Student: The target is the CENP-V/GFA domain-containing protein from Alphaproteobacteria, and the binder is a nanobody, numbered straight along its chain.
Target sequence: MSEDKKIKAGSCLCGAVKFEVAGPLREIIMCHCTMCQKSSGHHFAATAANTTDLHVSDSGSLKWFKSSEYAERGFCSSCGSSLFWRMHGRDTTSILMGSFDEDIKLPVSSHVFMGERKSYYTPDASIIGHDTYPKGS
Starting nanobody: EVQLQESGGGLVQAGGSLRLSCAASGRSISDYAMGWFRQAPGKEREFVAEILSKNGRTYYADSVKGRFTISRDNAKNTVYLQMNSLKPEDTAVYYCAAIDEYFGEKYYWGQGTQVTVSS

Computed backbone of the complex, before any changes:
Amino acid sequence: MSEDKKIKAGSCLCGAVKFEVAGPLREIIMCHCTMCQKSSGHHFAATAANTTDLHVSDSGSLKWFKSSEYAERGFCSSCGSSLFWRMHGRDTTSILMGSFDEDIKLPVSSHVFMGERKSYYTPDASIIGHDTYPKGS
Amino acid sequence: EVQLQESGGGLVQAGGSLRLSCAASGRSISDYAMGWFRQAPGKEREFVAEILSKNGRTYYADSVKGRFTISRDNAKNTVYLQMNSLKPEDTAVYYCAAIDEYFGEKYYWGQGTQVTVSS
């Protein structure tokens, strides 16, 4: 039995959008770009699943904002929670880590768009491992 | 900034083949997903093909699957689109794009190269 075979469940804040994912999850990407900042209020932490492995149930609350010509950001229209990201033509959907019900044990593989990061915060490399980004350096 | 220049377009008869090239400068294409898009007169620009930087995975529009092949040569900083079994409906200006592979949604576009497929 593999951890990748276990069903992992999540939801928006109000519970109107629920999802289950089976199958492998990509390691976590931390994205500091301006779009991720505005859509989340801080920055993104997201995994990704094959879209066919992601099963969403909602009563019409899941909406997709077309954030650019080829990409959409999924959110709950009832409570505003950001949940998903997808790009046209790809067969994967990204899932924001905060939307899972359980603590998902996945490593962070990288931080992207660090040049767009705002100065009010510094990423804590000690959470990823002390040998990659020392605290207080 | 990455700058992109397409070449290899032209006039070709239906059933023929062309190979488009997209030369990049300013930045390495190894940092980007690379894609091809096309725009026919009076229509919106549409996705054709994409190749990811990390794992080399490719994606194609349904209308070109099995006929077109995207590839990249990071050492030459160049992306290619091999177009086989061309049809008149493939007539368009073809654009190369460097694409943020994750979430940033920033696109860097070339100037375009005309492909015309005659019956």
């Amino acid at each position: 039995m593999s951890e990748d075979k276990k069903i992992k469940a999540g939801s928006c804040l109000c519970g109107a959008v629920k999802f289950e994912v089976a199958g492998p999850l990509r390691e976590i990407i931390m994205c500091h770009c301006t779009m991720c900042q505005k859509s989340s209020g801080h920055h993104f932490a997201a995994t990704a699943a094959n879209t066919t492995d992601l099963h969403v149930s909602d009563s019409g609350s899941l909406k997709w904002f077309k954030s650019s010509e080829y990409a959409e950001r999924g959110f709950c229209s009832s409570c505003g929670s950001s949940l998903f990201w997808r790009m046209h033509g790809r067969d994967t959907t990204s899932i924001l880590m905060g939307s899972f019900d359980e603590d998902i044990k996945l490593p962070v593989s990288s931080h992207v768009f660090m040049g767009e990061r705002k100065s009010y915060y510094t990423p804590d490399a000690s959470i990823i491992g002390h040998d990659t980004y020392p605290k207080g350096s | 900034e990455v700058q992109l220049q397409e070449s290899g377009g032209g006039l070709v008869q239906a059933g023929g083949s062309l190979r488009l090239s997209c030369a990049a400068s300013g930045r390495s294409i190894s940092d980007y997903a690379m894609g091809w898009f096309r725009q026919a007169p009076g229509k919106e620009r549409e996705f054709v093909a994409e190749i990811l930087s990390k794992n080399g995975r490719t994606y194609y529009a349904d209308s070109v699957k099995g006929r077109f092949t995207i590839s990249r040569d990071n050492a030459k900083n160049t992306v290619y689109l091999q177009m086989n079994s061309l049809k008149p409906e493939d007539t368009a200006v073809y654009y190369c794009a460097a694409i943020d592979e994750y979430f940033g949604e920033k696109y860097y576009w070339g100037q375009g190269t005309q492909v015309t497929v005659s019956s």
Every structure and every binding change we discuss is computed by a model, not observed in an experiment. Round one is Y59F, in CDR2. Quick q: does Y59F make the binder bind the target better?

Tutor: No, predicted binding stays about the same. The binder's Y59 packs on the target's G89 and R90, and F59 packs on R90 and D91. A backbone hydrogen bond from the binder's E101 to R90 also disappears. The aromatic ring survives the swap, which probably matters more here than the hydroxyl. The parent sequence stays as it was.

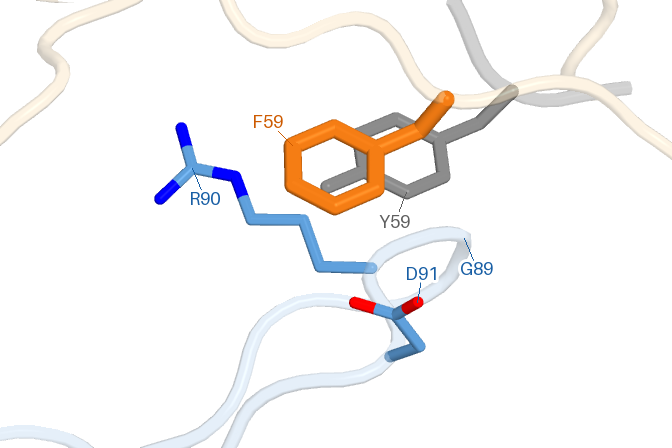
Close-up of Y59F beside target residues G89, R90 and D91, with the old side chain gray, the new one orange and the target's residues blue. Each close-up shows one of several predicted models, with close polar atoms joined by dashes; the text goes by what most predictions agree on, which may be fewer bonds.

Student: Next is a triple swap in CDR3: E101D/Y102G/G104V. Is it likely to strengthen binding?

Tutor: No, it probably weakens it, and by a lot. In the parent sequence, E101 makes its backbone hydrogen bond to the target's R90, Y102 packs on I29 and V112, and G104 makes only slight contact with C33, M35 and F113. The model can't place the new loop reliably, so there are no new contacts to read. Y102G removes a whole aromatic side chain, a likely contributor, but the three swaps came together and can't be separated. The parent sequence is unchanged.

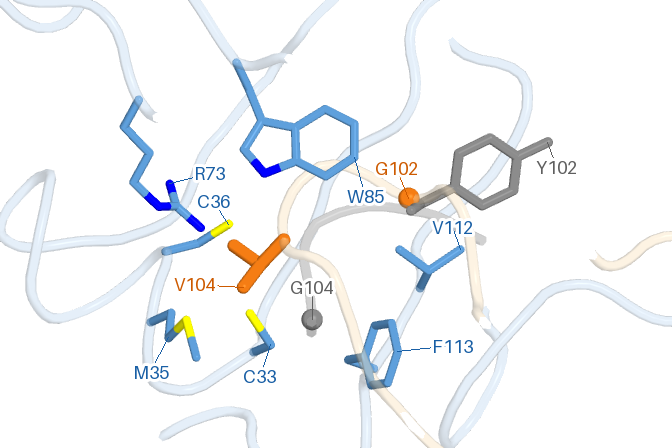
Close-up of G104V and Y102G, with target residues C33, M35, C36, R73, W85, V112 and F113.

Student: Assume K54R/R57D/D100L were introduced, two swaps in CDR2 and one in CDR3. Is binding to the target predicted to drop?

Tutor: Yes, it's predicted to drop. R57 forms a salt bridge with the target's D91, and D57 has no steady contact. Position 54 touches nothing steadily before or after. L100 keeps D100's packing on F113 and adds Y133, while E105 gains packing on W85 and E101 loses its backbone bond to R90. Putting a negative charge near D91 is a plausible cause, though the grouping leaves that open. We keep the parent sequence.

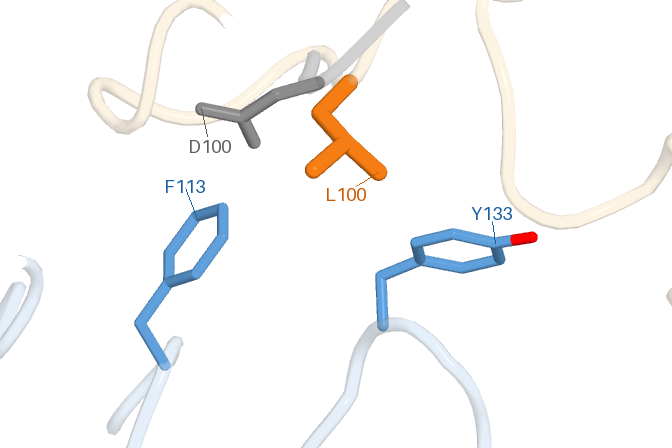
Close-up of D100L, with target residues F113 and Y133.

Student: Now a single swap in CDR3, E105H. How does that variant stack up against the running best on binding?

Tutor: Behind it, by prediction. E105 is very busy in the parent sequence: it forms a salt bridge with the target's R73, hydrogen bonds to S67, S68 and W85, and packs on M35, S67, S68 and A71. H105 has no dependable placement, so its own contacts can't be read. The likely reason is that histidine lacks the firm negative charge that R73 pairs with. E105 stays.

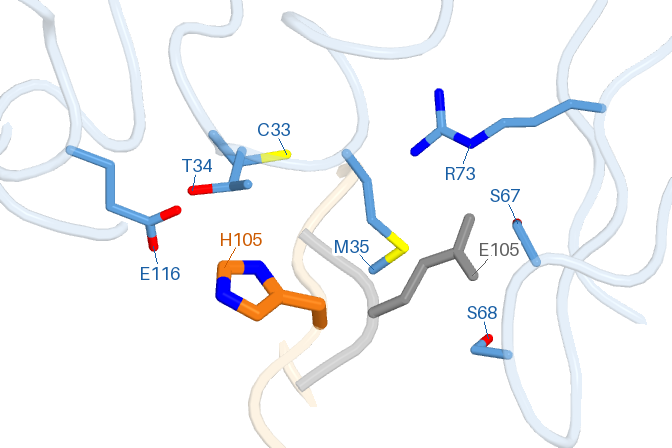
Close-up of E105H, with target residues C33, T34, M35, S67, S68, R73 and E116.

Student: Right next door in CDR3 is K106R. Quick q: does it make the binder bind the target better?

Tutor: Yes, predicted binding goes up. K106 has no steady contact with the target, whereas R106 forms a salt bridge with the target's E116. Nearby, the binder's R45 gains a backbone hydrogen bond to Y70, and Y107 gains a hydrogen bond to S68. The new pairing of opposite charges probably accounts for some of the gain. K106R is carried forward, so the parent sequence now has R106.

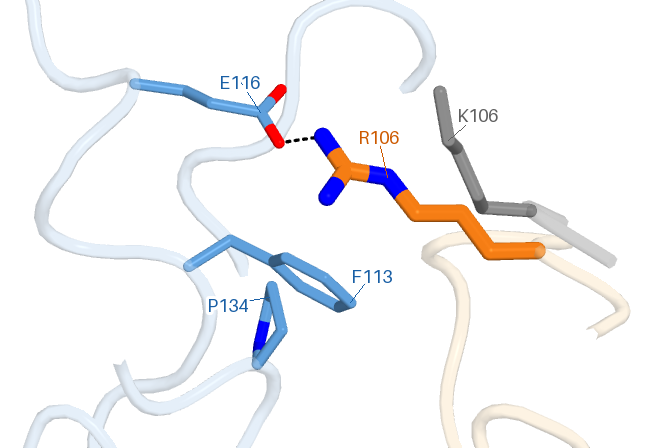
Close-up of K106R, with target residues F113, E116 and P134.

Student: Back to CDR2 for E50R. Is that likely to strengthen binding?

Tutor: No, it probably weakens it. E50 forms a salt bridge with the target's R90. R50 only grazes E69, Y70 and H88, and the whole binder settles into a shifted pose. That shift brings some new contacts, such as I99 packing on Y70 and E101 on M87, but it costs F37's packing on Y70 and Y59's packing on R90. The simplest inference is that a positive side chain is a poor partner for R90. E50 remains.

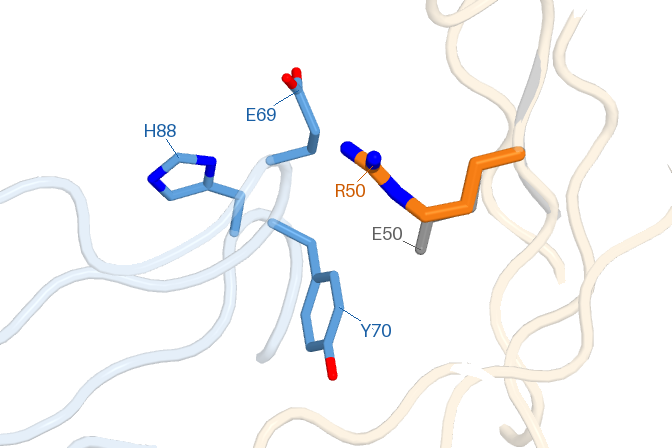
Close-up of E50R, with the old binder laid onto the new pose and target residues E69, Y70 and H88.

Student: Assume E101D/G104Q/R106K were introduced, all in CDR3. Is binding predicted to drop?

Tutor: Yes, and the predicted drop is large. D101 packs on the target's F113 in place of E101's backbone bond to R90. Q104 does gain contacts, packing on C33 and F113 and hydrogen bonding to E116. K106 loses the salt bridge that R106 makes with E116. That lost charge pair may contribute, but this round can't divide the blame among three swaps. The parent sequence keeps E101, G104 and R106.

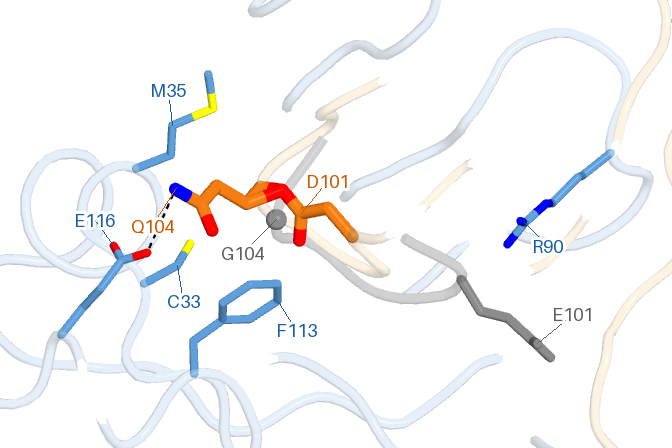
Close-up of G104Q and E101D, with target residues C33, M35, R90, F113 and E116.

Student: F103G is next, in the middle of CDR3. How does it stack up against the running best?

Tutor: Far behind it, by prediction. F103 is buried among the target's I29, C31, C36, F44, A46, W85 and S94, and its backbone hydrogen bonds to R73. Glycine has no side chain to fill that space, and the model finds no trustworthy placement for G103. Losing the large hydrophobic ring is the likely reason. F103 stays.

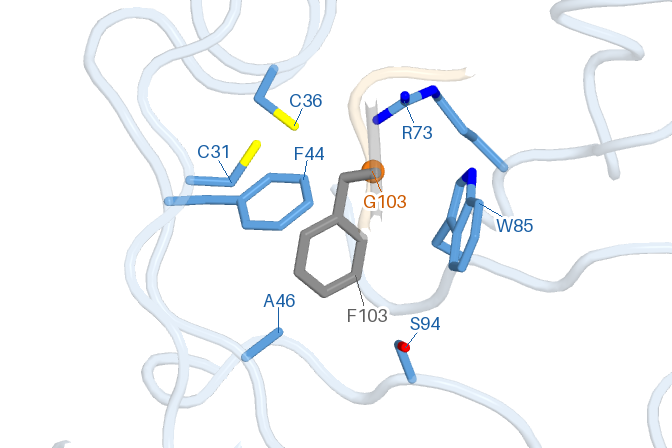
Close-up of F103G, with target residues C31, C36, F44, A46, R73, W85 and S94.

Student: Quick q: does Y107R, near the end of CDR3, make the binder bind the target better?

Tutor: No, it's predicted to bind worse. Y107 hydrogen bonds to the target's S68 and packs on S68, Y70 and M87. R107 keeps only the packing on Y70, and R45's backbone bond to Y70 goes too. Y32 picks up packing on Y133, which evidently doesn't make up for it. A charged, flexible chain is probably a weaker fit here than an aromatic ring. Y107 is kept.

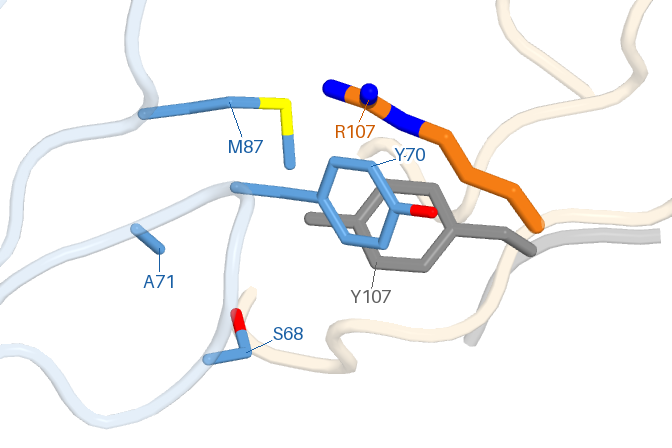
Close-up of Y107R, with target residues S68, Y70, A71 and M87.

Student: Let's take E101D on its own. Is it likely to strengthen binding?

Tutor: No, it probably weakens it a great deal. The charge is the same and the side chain is just one carbon shorter, yet the loop rearranges: D101 packs on the target's F113, D100 leaves F113, and Y102 trades I29 for W85 and M87. The backbone bond to R90 is lost, but that can't be the whole story, because Y59F lost it as well and stayed level. The contacts don't fully explain the size of the drop. E101 stays.

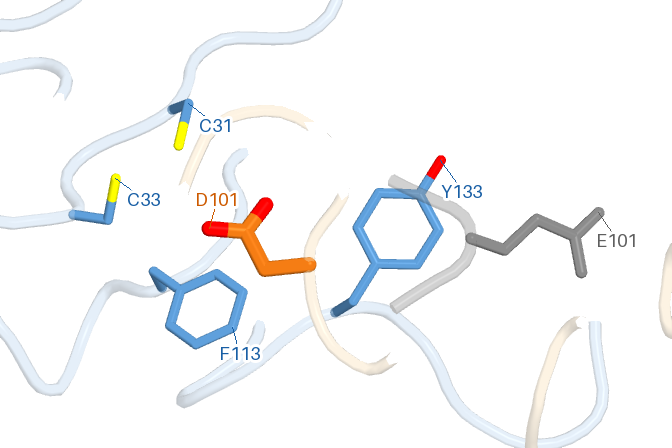
Close-up of E101D, with the old binder laid onto the new pose and target residues C31, C33, F113 and Y133.

Student: Assume F103L were introduced, a smaller hydrophobic residue in the same CDR3 spot. Is binding predicted to drop?

Tutor: Yes, with a large predicted drop. L103 still packs on the target's C31, C36 and W85 and keeps the backbone bond to R73, but it gives up I29, F44, A46 and S94. New packing on Y133 and P134 from other binder residues doesn't rescue it. Being hydrophobic seems not to be enough; the site probably needs the size and shape of an aromatic ring. The parent sequence keeps F103.

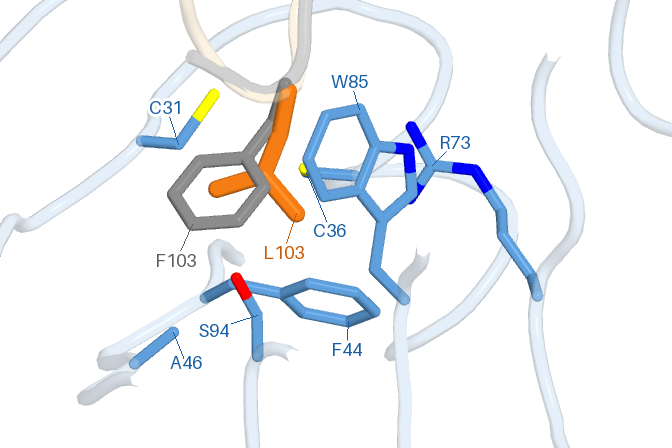
Close-up of F103L, with target residues C31, C36, F44, A46, R73, W85 and S94.

Student: K54S is a lone swap in CDR2. How does it compare with the running best on binding?

Tutor: Ahead of it, by prediction. Neither K54 nor S54 has a steady contact with the target, so the contacts don't explain the gain, and I'd rather leave it unexplained than invent a reason. K54S is carried forward, and the parent sequence now has S54 and R106.

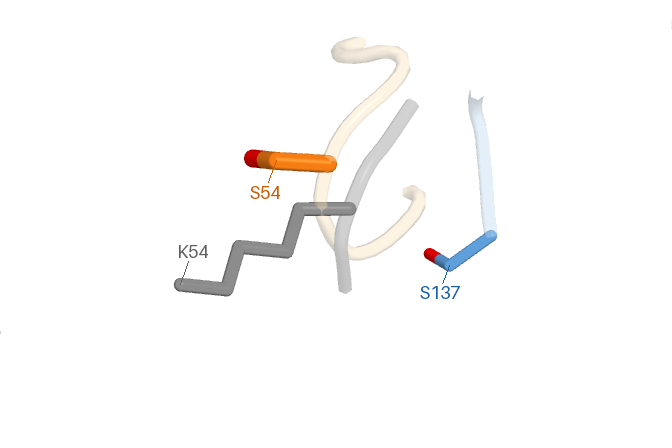
Close-up of K54S, with target residue S137.

Student: Quick q: does Y102I, in CDR3, make the binder bind the target better?

Tutor: No, it's predicted to bind far worse. Y102 packs on the target's I29 and V112. I102 can't be placed with any assurance, so its contacts are unknown. Isoleucine is hydrophobic but has no aromatic ring, and that is the likely loss. It also shows that a single change at 102 can be costly, which the earlier triple with Y102G couldn't show. Y102 stays.

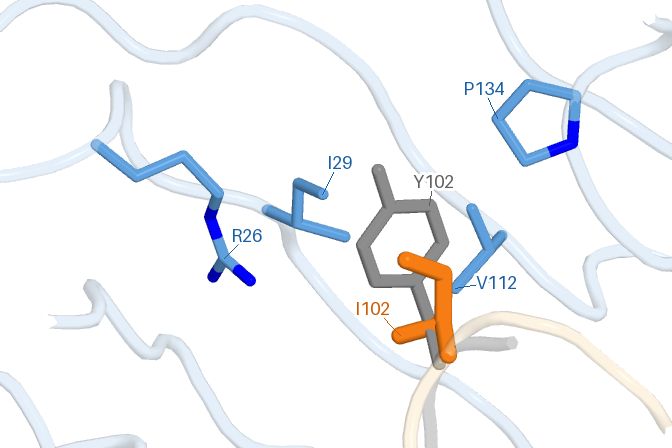
Close-up of Y102I, with target residues R26, I29, V112 and P134.

Student: Over in CDR1, is Y32R likely to strengthen binding?

Tutor: No, it's probably neutral. Y32 makes only glancing contact with the target's Y133, and R32 does the same. With so little contact at stake, even a big change in character probably has little to disturb. The parent sequence isn't changed.

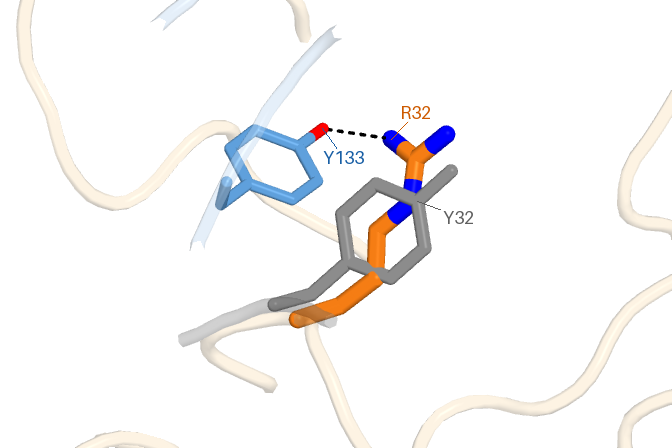
Close-up of Y32R, with target residue Y133.

Student: Assume R27L/Y59Q/G104L were introduced, one swap in each CDR. Is binding predicted to drop?

Tutor: Yes, and the predicted drop is large. R27 only brushes the target's T132, Y59 packs on G89, R90 and D91, and G104 lightly touches C33, M35 and F113. None of the replacements has a reliable placement. Y59Q loses the ring that Y59F kept, which may well hurt, but any of the three could be responsible. All three original residues stay.

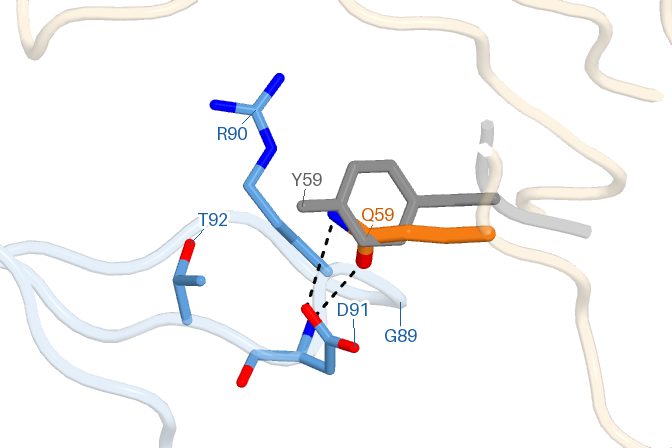
Close-up of Y59Q, with target residues G89, R90, D91 and T92.

Student: And D31T/R57I/E105L, again one per CDR: how does that variant stack up against the running best?

Tutor: Far behind it, by prediction. D31 barely meets the target's Y133 and P134, R57 holds its salt bridge with D91, and E105 has its salt bridge with R73 plus the bonds to S67, S68 and W85. The model gives no sure position for the new side chains. Two of the swaps replace charged partners with hydrophobic residues, a likely cause, though their shares can't be split. The parent sequence stands.

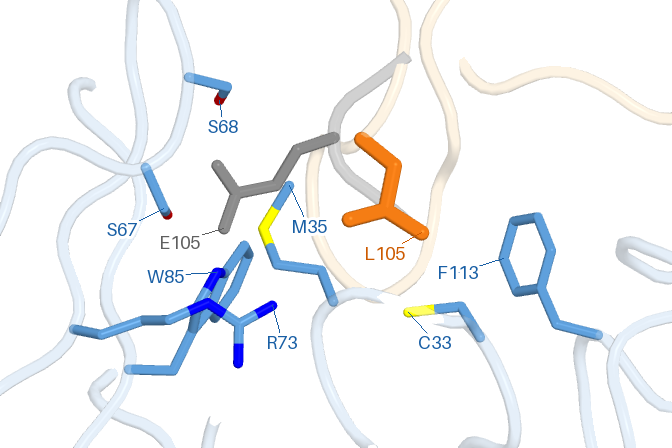
Close-up of E105L, with target residues C33, M35, S67, S68, R73, W85 and F113.

Student: Quick q: does R57K/F103Y/G104S, one swap in CDR2 and two in CDR3, make the binder bind the target better?

Tutor: Yes, predicted binding goes up. K57 keeps the salt bridge with the target's D91. Y103 keeps all of F103's packing and its backbone bond to R73, and adds hydrogen bonds to R26 and S94. S104 packs on C33 and F113, where G104 made only slight contact. Tyrosine's added polar group is a plausible source of the gain, but the three swaps aren't separated. All three are carried forward, joining S54 and R106 in the parent sequence.

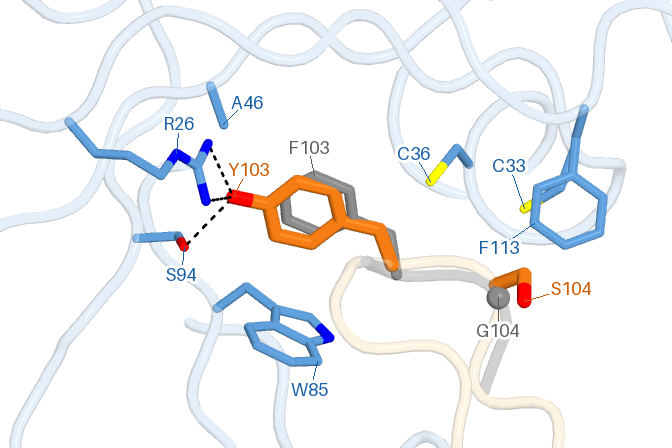
Close-up of F103Y and G104S, with target residues R26, C33, C36, A46, W85, S94 and F113.

Student: From there, is S104M, in CDR3, likely to strengthen binding?

Tutor: No, it probably weakens it. M104 packs on the same two target residues as S104, C33 and F113. The losses are next door: Y102 no longer packs on R26, and R106 no longer packs on F113. The longer side chain probably crowds its neighbours. S104 stays.

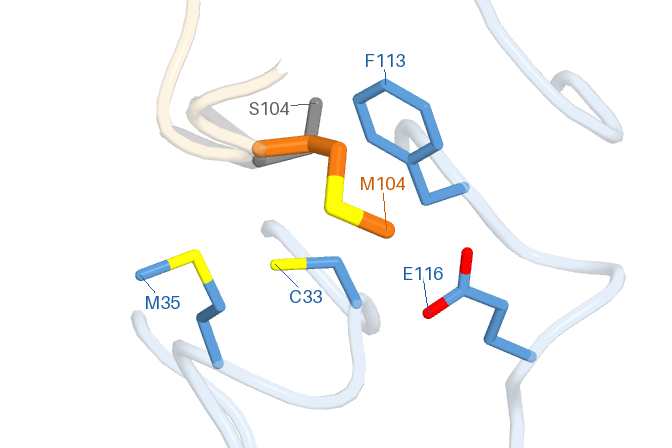
Close-up of S104M, with target residues C33, M35, F113 and E116.

Student: So which sequence finishes as the best?

Tutor: The one carrying K54S, R57K, F103Y, G104S and K106R, which is predicted to bind far better than the starting nanobody.
Final nanobody: EVQLQESGGGLVQAGGSLRLSCAASGRSISDYAMGWFRQAPGKEREFVAEILSSNGKTYYADSVKGRFTISRDNAKNTVYLQMNSLKPEDTAVYYCAAIDEYYSERYYWGQGTQVTVSS

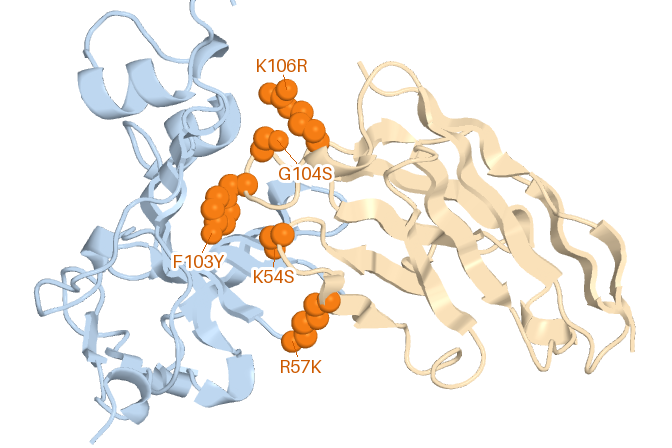
The whole final complex, with the target pale blue, the binder pale orange and the side chains that differ from the start shown as orange spheres.

Student: What does this target want from a binder, then?

Tutor: The predictions favor a large aromatic residue at binder position 103, sunk among the target's I29, C36, F44, A46 and W85. Glycine and leucine there both look very costly. Tyrosine may improve on phenylalanine, though it was only tried alongside two other swaps.

Around that anchor, the predictions favor matching charges. Acids suit 50 and 105, facing the target's R90 and R73. Bases suit 57 and 106, facing D91 and E116; at 57 both arginine and lysine hold the bridge, while at 106 arginine is the one that makes it.

Tyrosine is favored at 102 and 107. At 59 a ring seems to be what counts, since phenylalanine does as well, and the evidence against glutamine comes only from a group. Glutamate should stay at 101, where even aspartate is predicted to be very costly for reasons that aren't clear.

At 104, small looks best: serine arrived in a winning group, methionine alone is predicted to hurt, and valine, glutamine and leucine appeared only in losing groups. Serine at 54 is favored without a visible reason, and 32 looks tolerant. What to avoid is reversing a charge opposite its partner, shrinking the aromatic anchor, or crowding the loop beside it.